# Designing a minibinder for a Pseudomonas RelE/ParE toxin

The target is a type II toxin-antitoxin system RelE/ParE family toxin from Pseudomonas.

Target sequence: MPPHKNENTDTASNSPRIVKFYPAKAVGKDMGATPEREQSRFVTNLTLLSNNMEPACTVSPLKALGPNVYELKENGRPAWRCVYYTGVKGVIYVLYVAEKTTNGVDRQLMSTVEKRLKALIAAIKAGDE

Starting binder: NFFKVFQKHFKKLNKKLKKLKKAKKSSSSSSEISSIEKEVKKQKKIIKSLVKLFLEYIKAVNQ

In silico complex, binder last:
């Protein structure tokens, strides 16, 4: 996403991105298990991001997992998180969708995302993704 | 679910099209009309990308 507000008008480099699920079956299951309200909001925000528009919810980087990893936050009761990776040009990879189960660092979220991200990077390197 | 998300965004498009029609009828400035046209174009892009995301979801759950 471009960081400059003054340059948010039409530019030649502002091409839409493709949203992909990786691993496809696991993330599809994650999204399918998401309650209707949070699913709708995540879908809308991913769609906004794919058009290089500002999301309508809080976004935080997951810096411990390296660059280009972010989470969309839906802070209802219960809270839900959608984690995505932007390290591949033109693609937004959704890696994880789940209910937040802790008030602090979610160790299961971090462990699952780390595993899926490593698998994604390996698959890209092998030419499988 | 995705169907309600589609309904929401089509309703937004319809509202913007009505706003455009009213602005043209009331002889609003070309600047105001152009601004509304940009909103319509943006909303159409959102709907197009939503269709693509829906297809990705359907592919994922039917594997």
């Amino acid at each position: 996403m471009p960081p400059h507000k003054n340059e948010n008008t039409d530019t030649a480099s502002n091409s839409p991105r493709i949203v992909k699920f990786y691993p496809a079956k696991a993330v599809g299951k994650d999204m399918g298990a998401t309650p209707e309200r949070e699913q709708s909001r995540f879908v809308t925000n991913l769609t906004l991001l794919s058009n290089n528009m500002e999301p309508a919810c809080t976004v935080s980087p997951l810096k411990a997992l390296g660059p280009n990893v972010y989470e969309l936050k839906e802070n209802g009761r219960p809270a839900w998180r959608c984690v995505y990776y932007t390290g591949v040009k033109g693609v937004i990879y959704v890696l994880y969708v789940a209910e937040k189960t802790t008030n602090g660092v979610d160790r299961q979220l971090m462990s699952t995302v780390e595993k899926r991200l490593k698998a994604l990077i390996a698959a890209i390197k092998a030419g499988d993704e | 679910n995705f169907f309600k998300v589609f309904q929401k965004h089509f309703k937004k498009l319809n509202k913007k099209l009505k706003k455009l029609k009213k602005a043209k009828k009331s002889s609003s400035s070309s600047s105001e009309i152009s601004s509304i046209e940009k909103e319509v174009k943006k909303q159409k892009k959102i709907i197009k990308s939503l269709v693509k995301l829906f297809l990705e979801y359907i592919k994922a759950v039917n594997q």

All structures here are predictions, and every binding outcome is computed from them rather than measured.

## 1. F2→K

The first candidate swaps F2→K in the starting binder, and predicted affinity decreases sharply. In the binder's first helix, F2 rests against target Q39 and V43. With lysine there, the binder cannot be placed reliably. A flexible, charged side chain is probably a poor substitute for an aromatic ring beside a valine. The starting binder remains the template, the best design so far and the basis for the next swap.

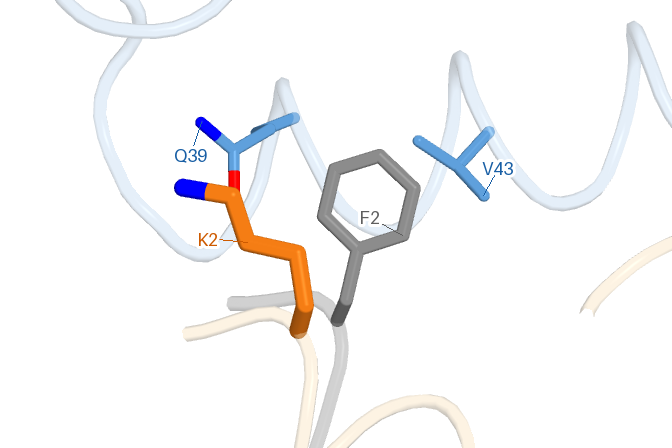
F2→K beside target Q39 and V43, with the old side chain in gray, the new one in orange and target residues in blue. Dashes in these pictures mark polar contacts in a single prediction; the text goes by what most predictions agree on, which may be fewer bonds.

## 2. I46→L

I46→L, in the binder's second helix, is expected to enhance affinity. Isoleucine contacts target T47, L48 and M53, whereas leucine contacts L48, N51 and M53. Leucine branches farther from the backbone, which may fit this largely nonpolar patch better. Elsewhere, binder V5 picks up target V43, and binder N1 settles against target E36 with a hydrogen bond between their backbones. This candidate becomes the template.

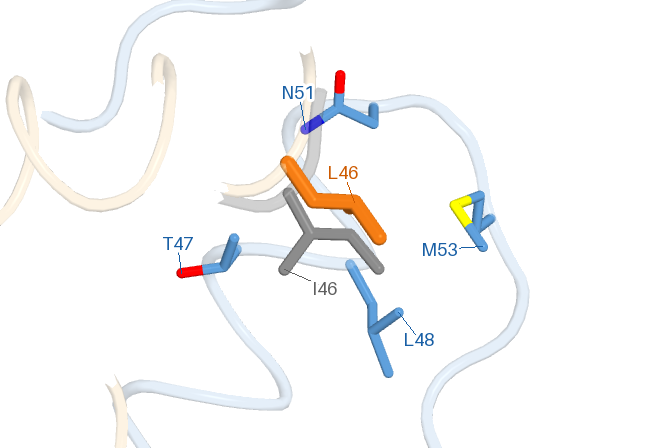
I46→L among target T47, L48, N51 and M53.

## 3. L50→Y and Y57→G

Together, L50→Y and Y57→G rank far worse, and the complex no longer has a dependable predicted arrangement. Binder L50 only grazes target V43 and T47, while Y57 lies against target F21, M31 and G32. Glycine removes that ring and tends to destabilize helices, and a tyrosine at position 50 could crowd the interface. Either swap might be responsible, and neither is kept.

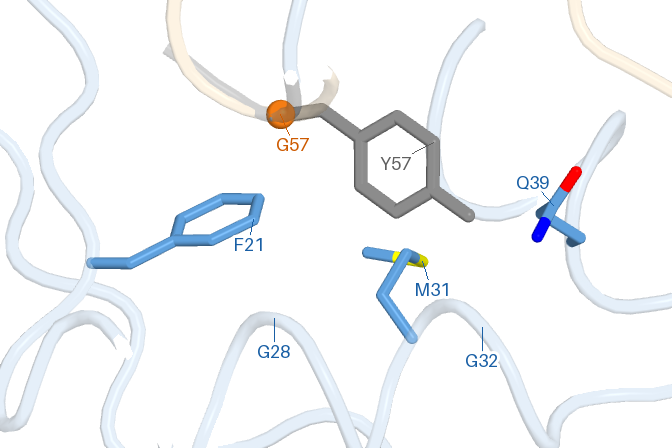
Y57→G, laid onto the template's pose, with target F21, G28, M31, G32 and Q39.

## 4. L46→I and K48→Q

Pairing L46→I with K48→Q is expected to reduce affinity. Isoleucine keeps the contact with target M53 but loses L48 and N51, and binder N1 gives up its hold on target E36. Binder position 48 has no stable contact in either form. Since candidate 2 compared leucine and isoleucine directly, the reversal at position 46 is the likelier cause. The template stands.

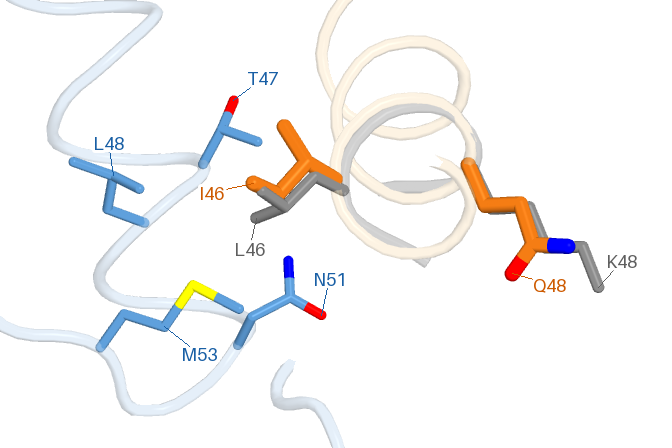
L46→I and K48→Q, shown with target T47, L48, N51 and M53.

## 5. K45→N

With K45→N, predicted affinity increases. This second-helix position sits at the edge of the interface, where lysine and asparagine alike only brush target N51. The swap shortens the side chain and removes a positive charge, but the contacts offer no explanation for the gain. N45 joins L46 in the template.

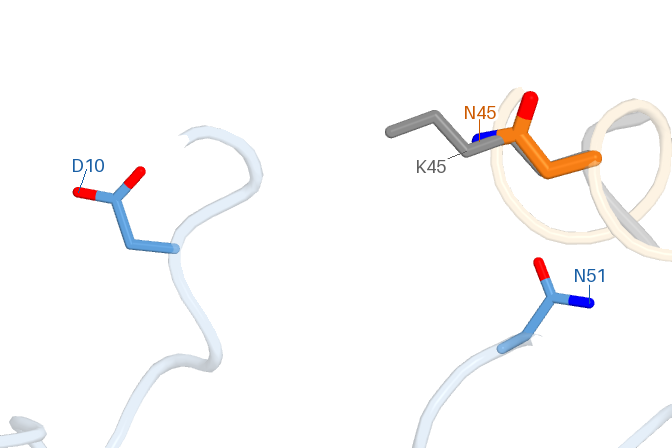
K45→N near target D10 and N51.

## 6. K38→L and N45→T

The candidate carrying K38→L and N45→T ranks worse. Binder position 38 makes no lasting contact before or after, and threonine at position 45 skims target N51 just as asparagine does. The contacts do not account for the loss, and the effects of the swaps cannot be separated. Both are dropped.

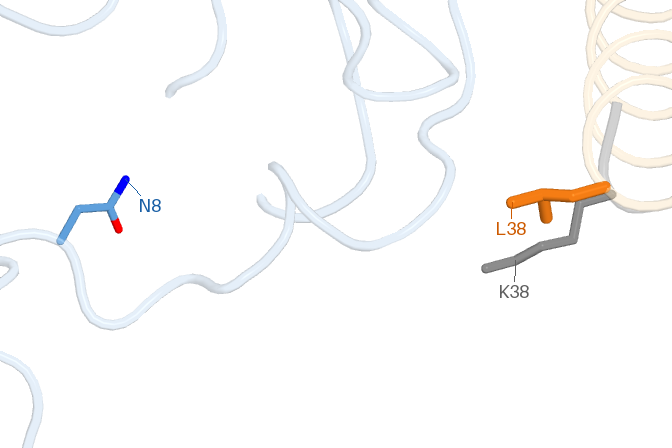
K38→L in the vicinity of target N8.

## 7. F2→M

Predicted affinity decreases steeply with F2→M. The template's phenylalanine contacts target V43, and methionine reaches both V43 and Q39. Nearby, however, binder V5 loses V43, and binder N1 loses its backbone hydrogen bond to target S40 and changes how it bonds to E36. The rigid ring may seat the start of the helix in a way that a flexible chain cannot, so F2 stays.

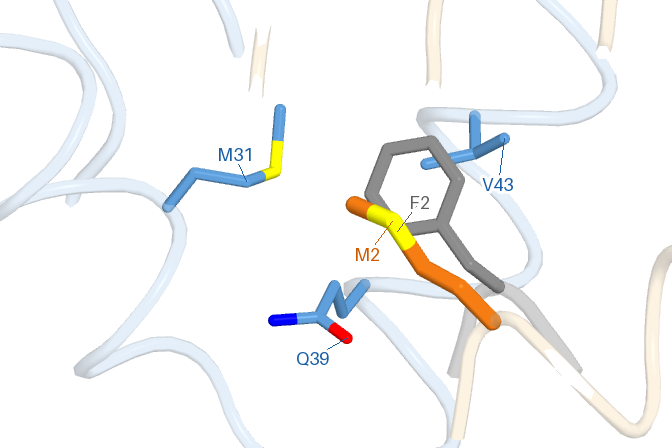
F2→M with target M31, Q39 and V43.

## 8. L53→F

L53→F leaves predicted affinity about the same. From the second helix, leucine fits against a hydrophobic patch formed by target V19, F21 and V43. Phenylalanine keeps these contacts and adds target L46, but binder E56 loses both its contact and its hydrogen bond with target F21. The gain and loss may offset each other. The template keeps leucine.

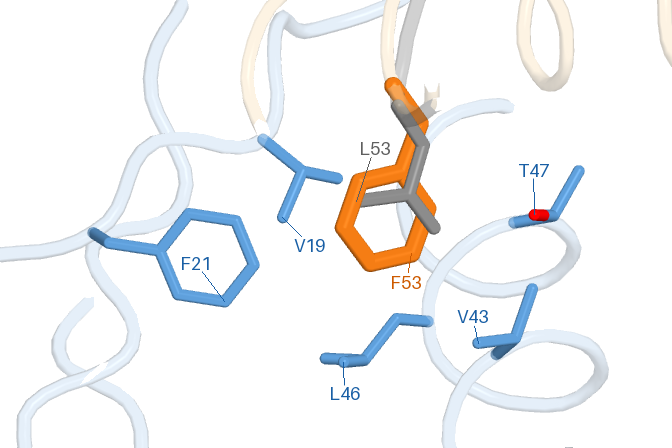
L53→F among target V19, F21, V43, L46 and T47.

## 9. S49→L

S49→L is expected to hurt considerably. Binder S49, in the second helix, forms a hydrogen bond with target N51, and with leucine in its place the prediction settles on no trustworthy binding position. Leucine's side chain cannot form hydrogen bonds, so it probably leaves polar groups on the target covered without a partner. Serine is retained.

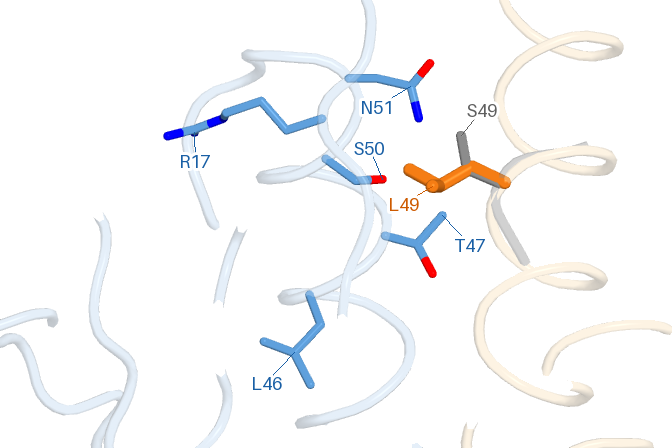
S49→L, laid onto the template's pose, with target R17, L46, T47, S50 and N51.

## 10. K38→Q

The K38→Q candidate ranks about level with the template. Neither side chain engages the target consistently, and although binder K42 loses its contact with target M53, there is no clear cost. The positive charge at position 38 appears dispensable, but removing it offers no advantage, and the swap is not carried forward.

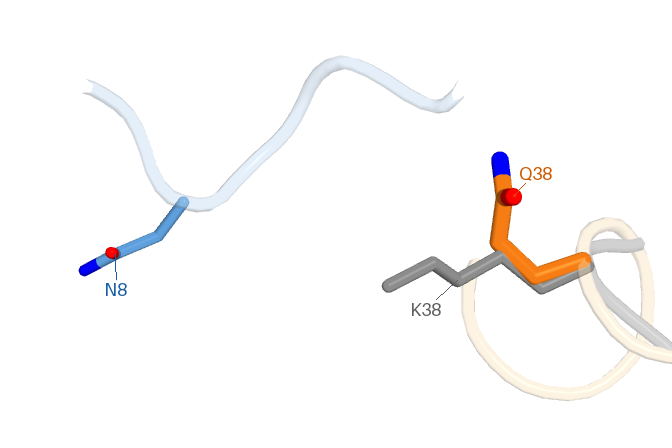
K38→Q in the vicinity of target N8.

## 11. E56→D

E56→D is expected to reduce affinity greatly. Binder E56 lies along the target's strand at K20 and F21 and forms a hydrogen bond with the backbone of F21. Aspartate loses these interactions and makes only glancing contact with target V19, while the binder as a whole shifts. The charge is unchanged, so the trouble may be that aspartate offers little nonpolar surface to lay against the strand. The template is unchanged.

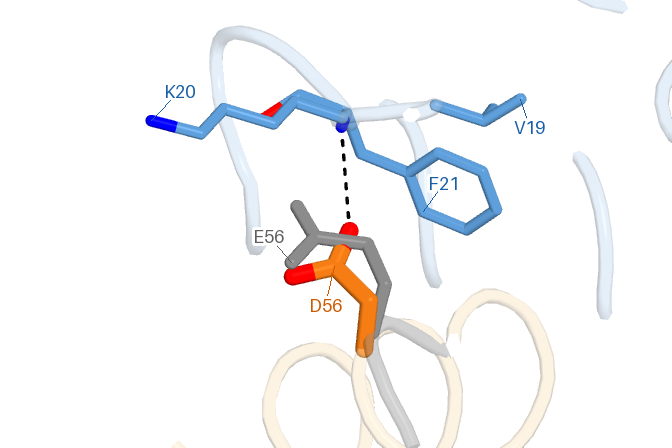
E56→D beside target V19, K20 and F21.

## 12. N1→S and H9→Y

The combination of N1→S and H9→Y ranks better. At the binder's N-terminus, serine still lies against target E36 and keeps the backbone hydrogen bonds to E36 and S40, though the one to Q39 disappears. Binder H9, which bonds to target T44 in the starting design, has no persistent contact in the current template, whereas tyrosine reaches target T47.

The larger ring plausibly extends the first helix's footprint, but neither swap is tested alone, so the credit belongs to the pair. Both enter the template.

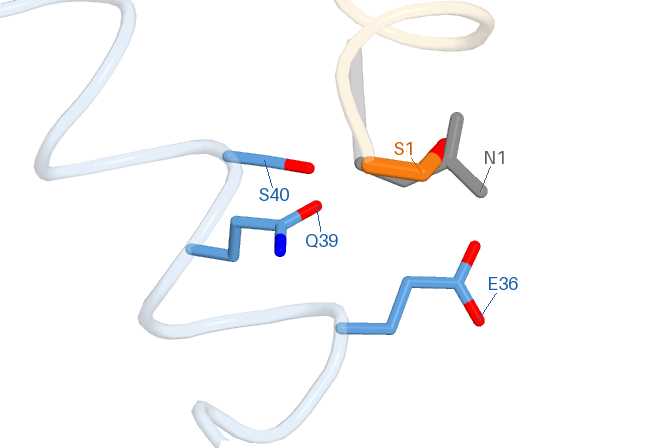
N1→S next to target E36, Q39 and S40.

## 13. F2→M and L53→F

When F2→M accompanies L53→F, predicted affinity decreases by a wide margin. Methionine still touches target V43, and F53 again adds target L46. Binder A60 gains target F21, but binder E56 stops resting against that residue, and V5 loses target V43. The earlier single swaps point to methionine as the more probable cause. Neither swap is adopted.

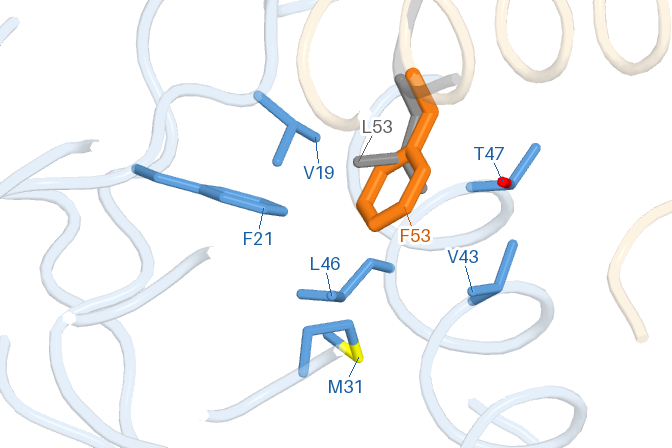
L53→F with target V19, F21, M31, V43, L46 and T47.

## 14. F2→M

On its own in the current template, F2→M is expected to hurt, though less than in candidate 7. Both side chains contact target V43, and the only other change is a new contact between binder A60 and target F21. Lost contacts therefore cannot explain this result. The shape and rigidity of the ring may matter beyond which residues it touches, and F2 is kept.

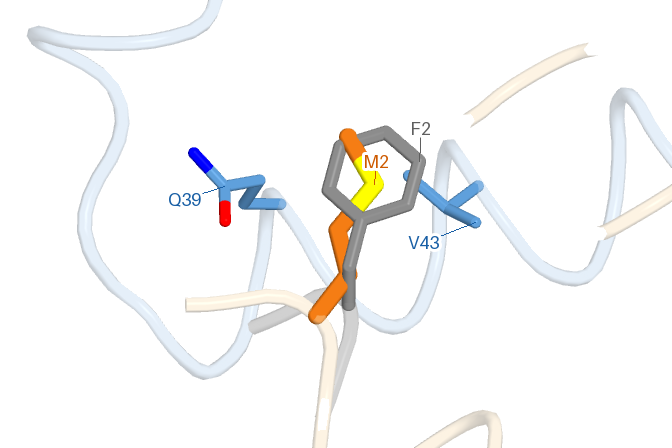
F2→M beside target Q39 and V43.

## 15. S49→Q

S49→Q makes no clear difference to predicted affinity. The hydrogen bond to target N51 gives way to bonds with target S50 and with the backbones of R17 and S50, while binder Q63 comes to rest on target A24. Glutamine is tolerated where the similarly sized leucine is not, which suggests that hydrogen bonding matters more here than size. The template retains serine.

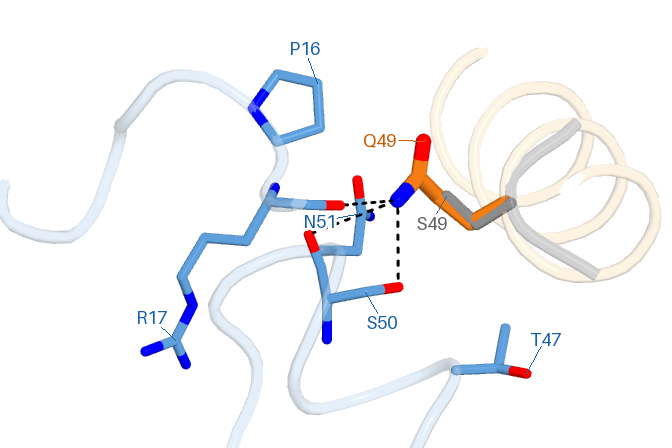
S49→Q among target P16, R17, T47, S50 and N51.

## 16. E56→V

With E56→V, the ranking is essentially unchanged. Valine cannot form glutamate's hydrogen bond to the backbone of target F21, yet it stays against K20 and F21, and binder A60 also reaches F21. Set beside the aspartate candidate, this suggests that nonpolar contact with the strand matters more than the charge or the hydrogen bond. Glutamate stays in the template.

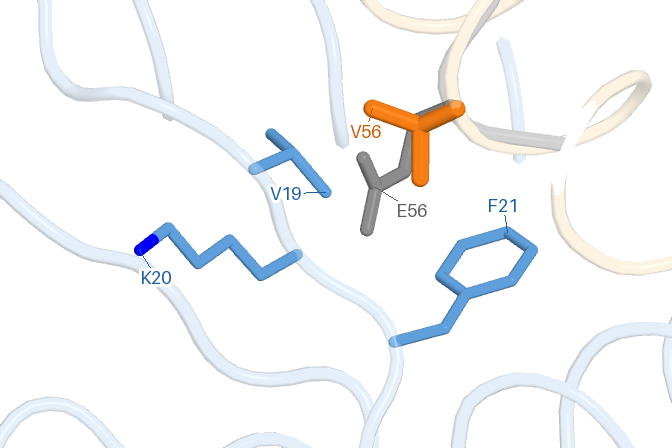
E56→V beside target V19, K20 and F21.

## 17. L53→F

In the current template, L53→F is again expected neither to help nor to hurt. The ring adds target L46 to the contacts with V19, F21 and V43. Binder E56 trades target F21 for I18, A60 gains F21, and S1 rearranges its interaction with target E36. The patch seems to accommodate a larger hydrophobic residue without rewarding it, so leucine remains.

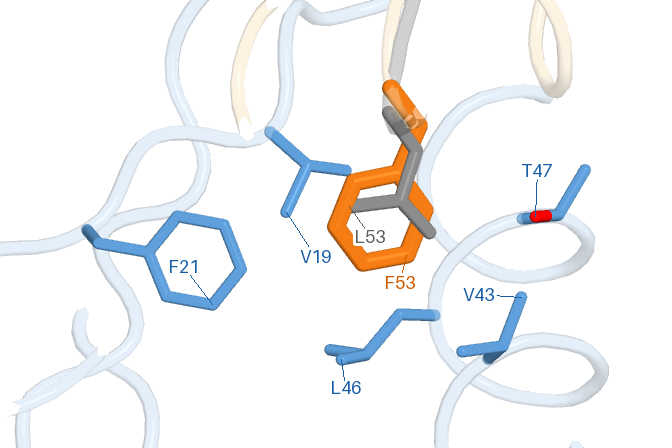
L53→F among target V19, F21, V43, L46 and T47.

## 18. F2→M and E39→K

Predicted affinity decreases for F2→M combined with E39→K. Methionine maintains the contact with target V43, but binder S1 no longer rests against target E36. Binder position 39, in the second helix, has no steady partner with either charge. The result resembles that of F2→M alone, so there is no sign that the charge reversal compensates. Both swaps are discarded.

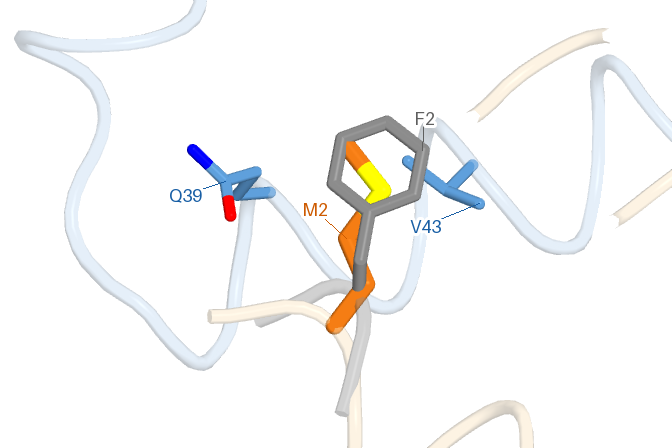
F2→M with target Q39 and V43.

## 19. S34→K

The S34→K candidate ranks about the same as the template. Position 34 lies in the binder's second helix, away from the interface, and neither serine nor lysine makes a sustained contact with the target. An added charge here probably just meets solvent. The swap is not kept.

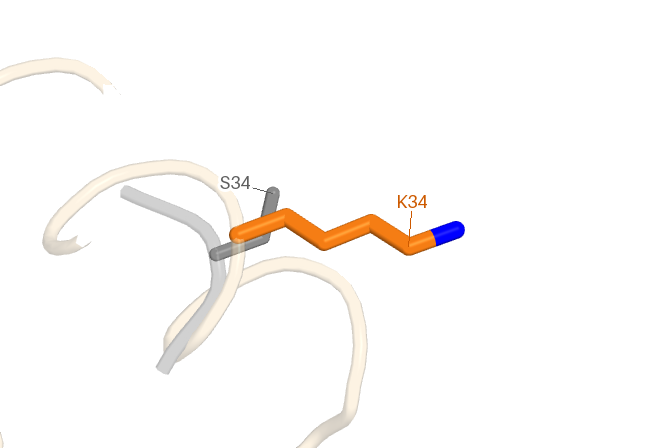
S34→K, with no target residue close enough to be drawn.

## What the predictions favor

The best design overall is candidate 12, which carries N1→S, H9→Y, K45→N and I46→L and ranks far better than the starting binder.

Final binder: SFFKVFQKYFKKLNKKLKKLKKAKKSSSSSSEISSIEKEVKKQKNLIKSLVKLFLEYIKAVNQ

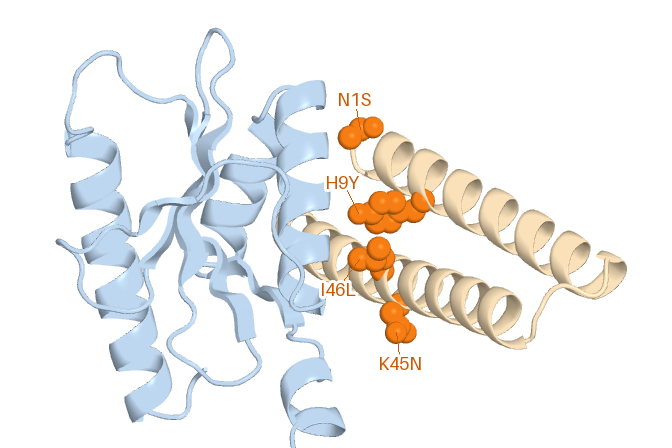
The final complex, with the target in pale blue, the binder in pale orange and side chains that differ from the start as orange spheres.

Along the binder's first helix, the predictions favor phenylalanine at position 2 against target V43, supported by V5 against target S40 and V43. Binder K4 forms a salt bridge with target E36, although it is never varied. S1 and Y9 are favored as a pair, with the backbone of S1 bonding to target E36 and S40 and the ring of Y9 covering target T47.

Along the second helix, position 46 favors leucine over isoleucine against target T47, L48, N51 and M53. Position 49 appears to need a side chain that forms hydrogen bonds, such as serine or glutamine. Position 53 takes leucine or phenylalanine against target V19, F21 and V43, and position 56 takes glutamate or valine along target K20 and F21. Y57, against target F21, M31 and G32, is worth preserving, though it is never changed alone. Asparagine is preferred to lysine at position 45 for reasons the contacts do not reveal.

The predictions argue against lysine or methionine at binder position 2, leucine at 49, aspartate at 56, and the pairings of L50→Y with Y57→G and K38→L with N45→T. Even chemically conservative swaps can matter at this interface, while the single swaps tried outside it, at positions 34 and 38, leave predicted affinity about the same.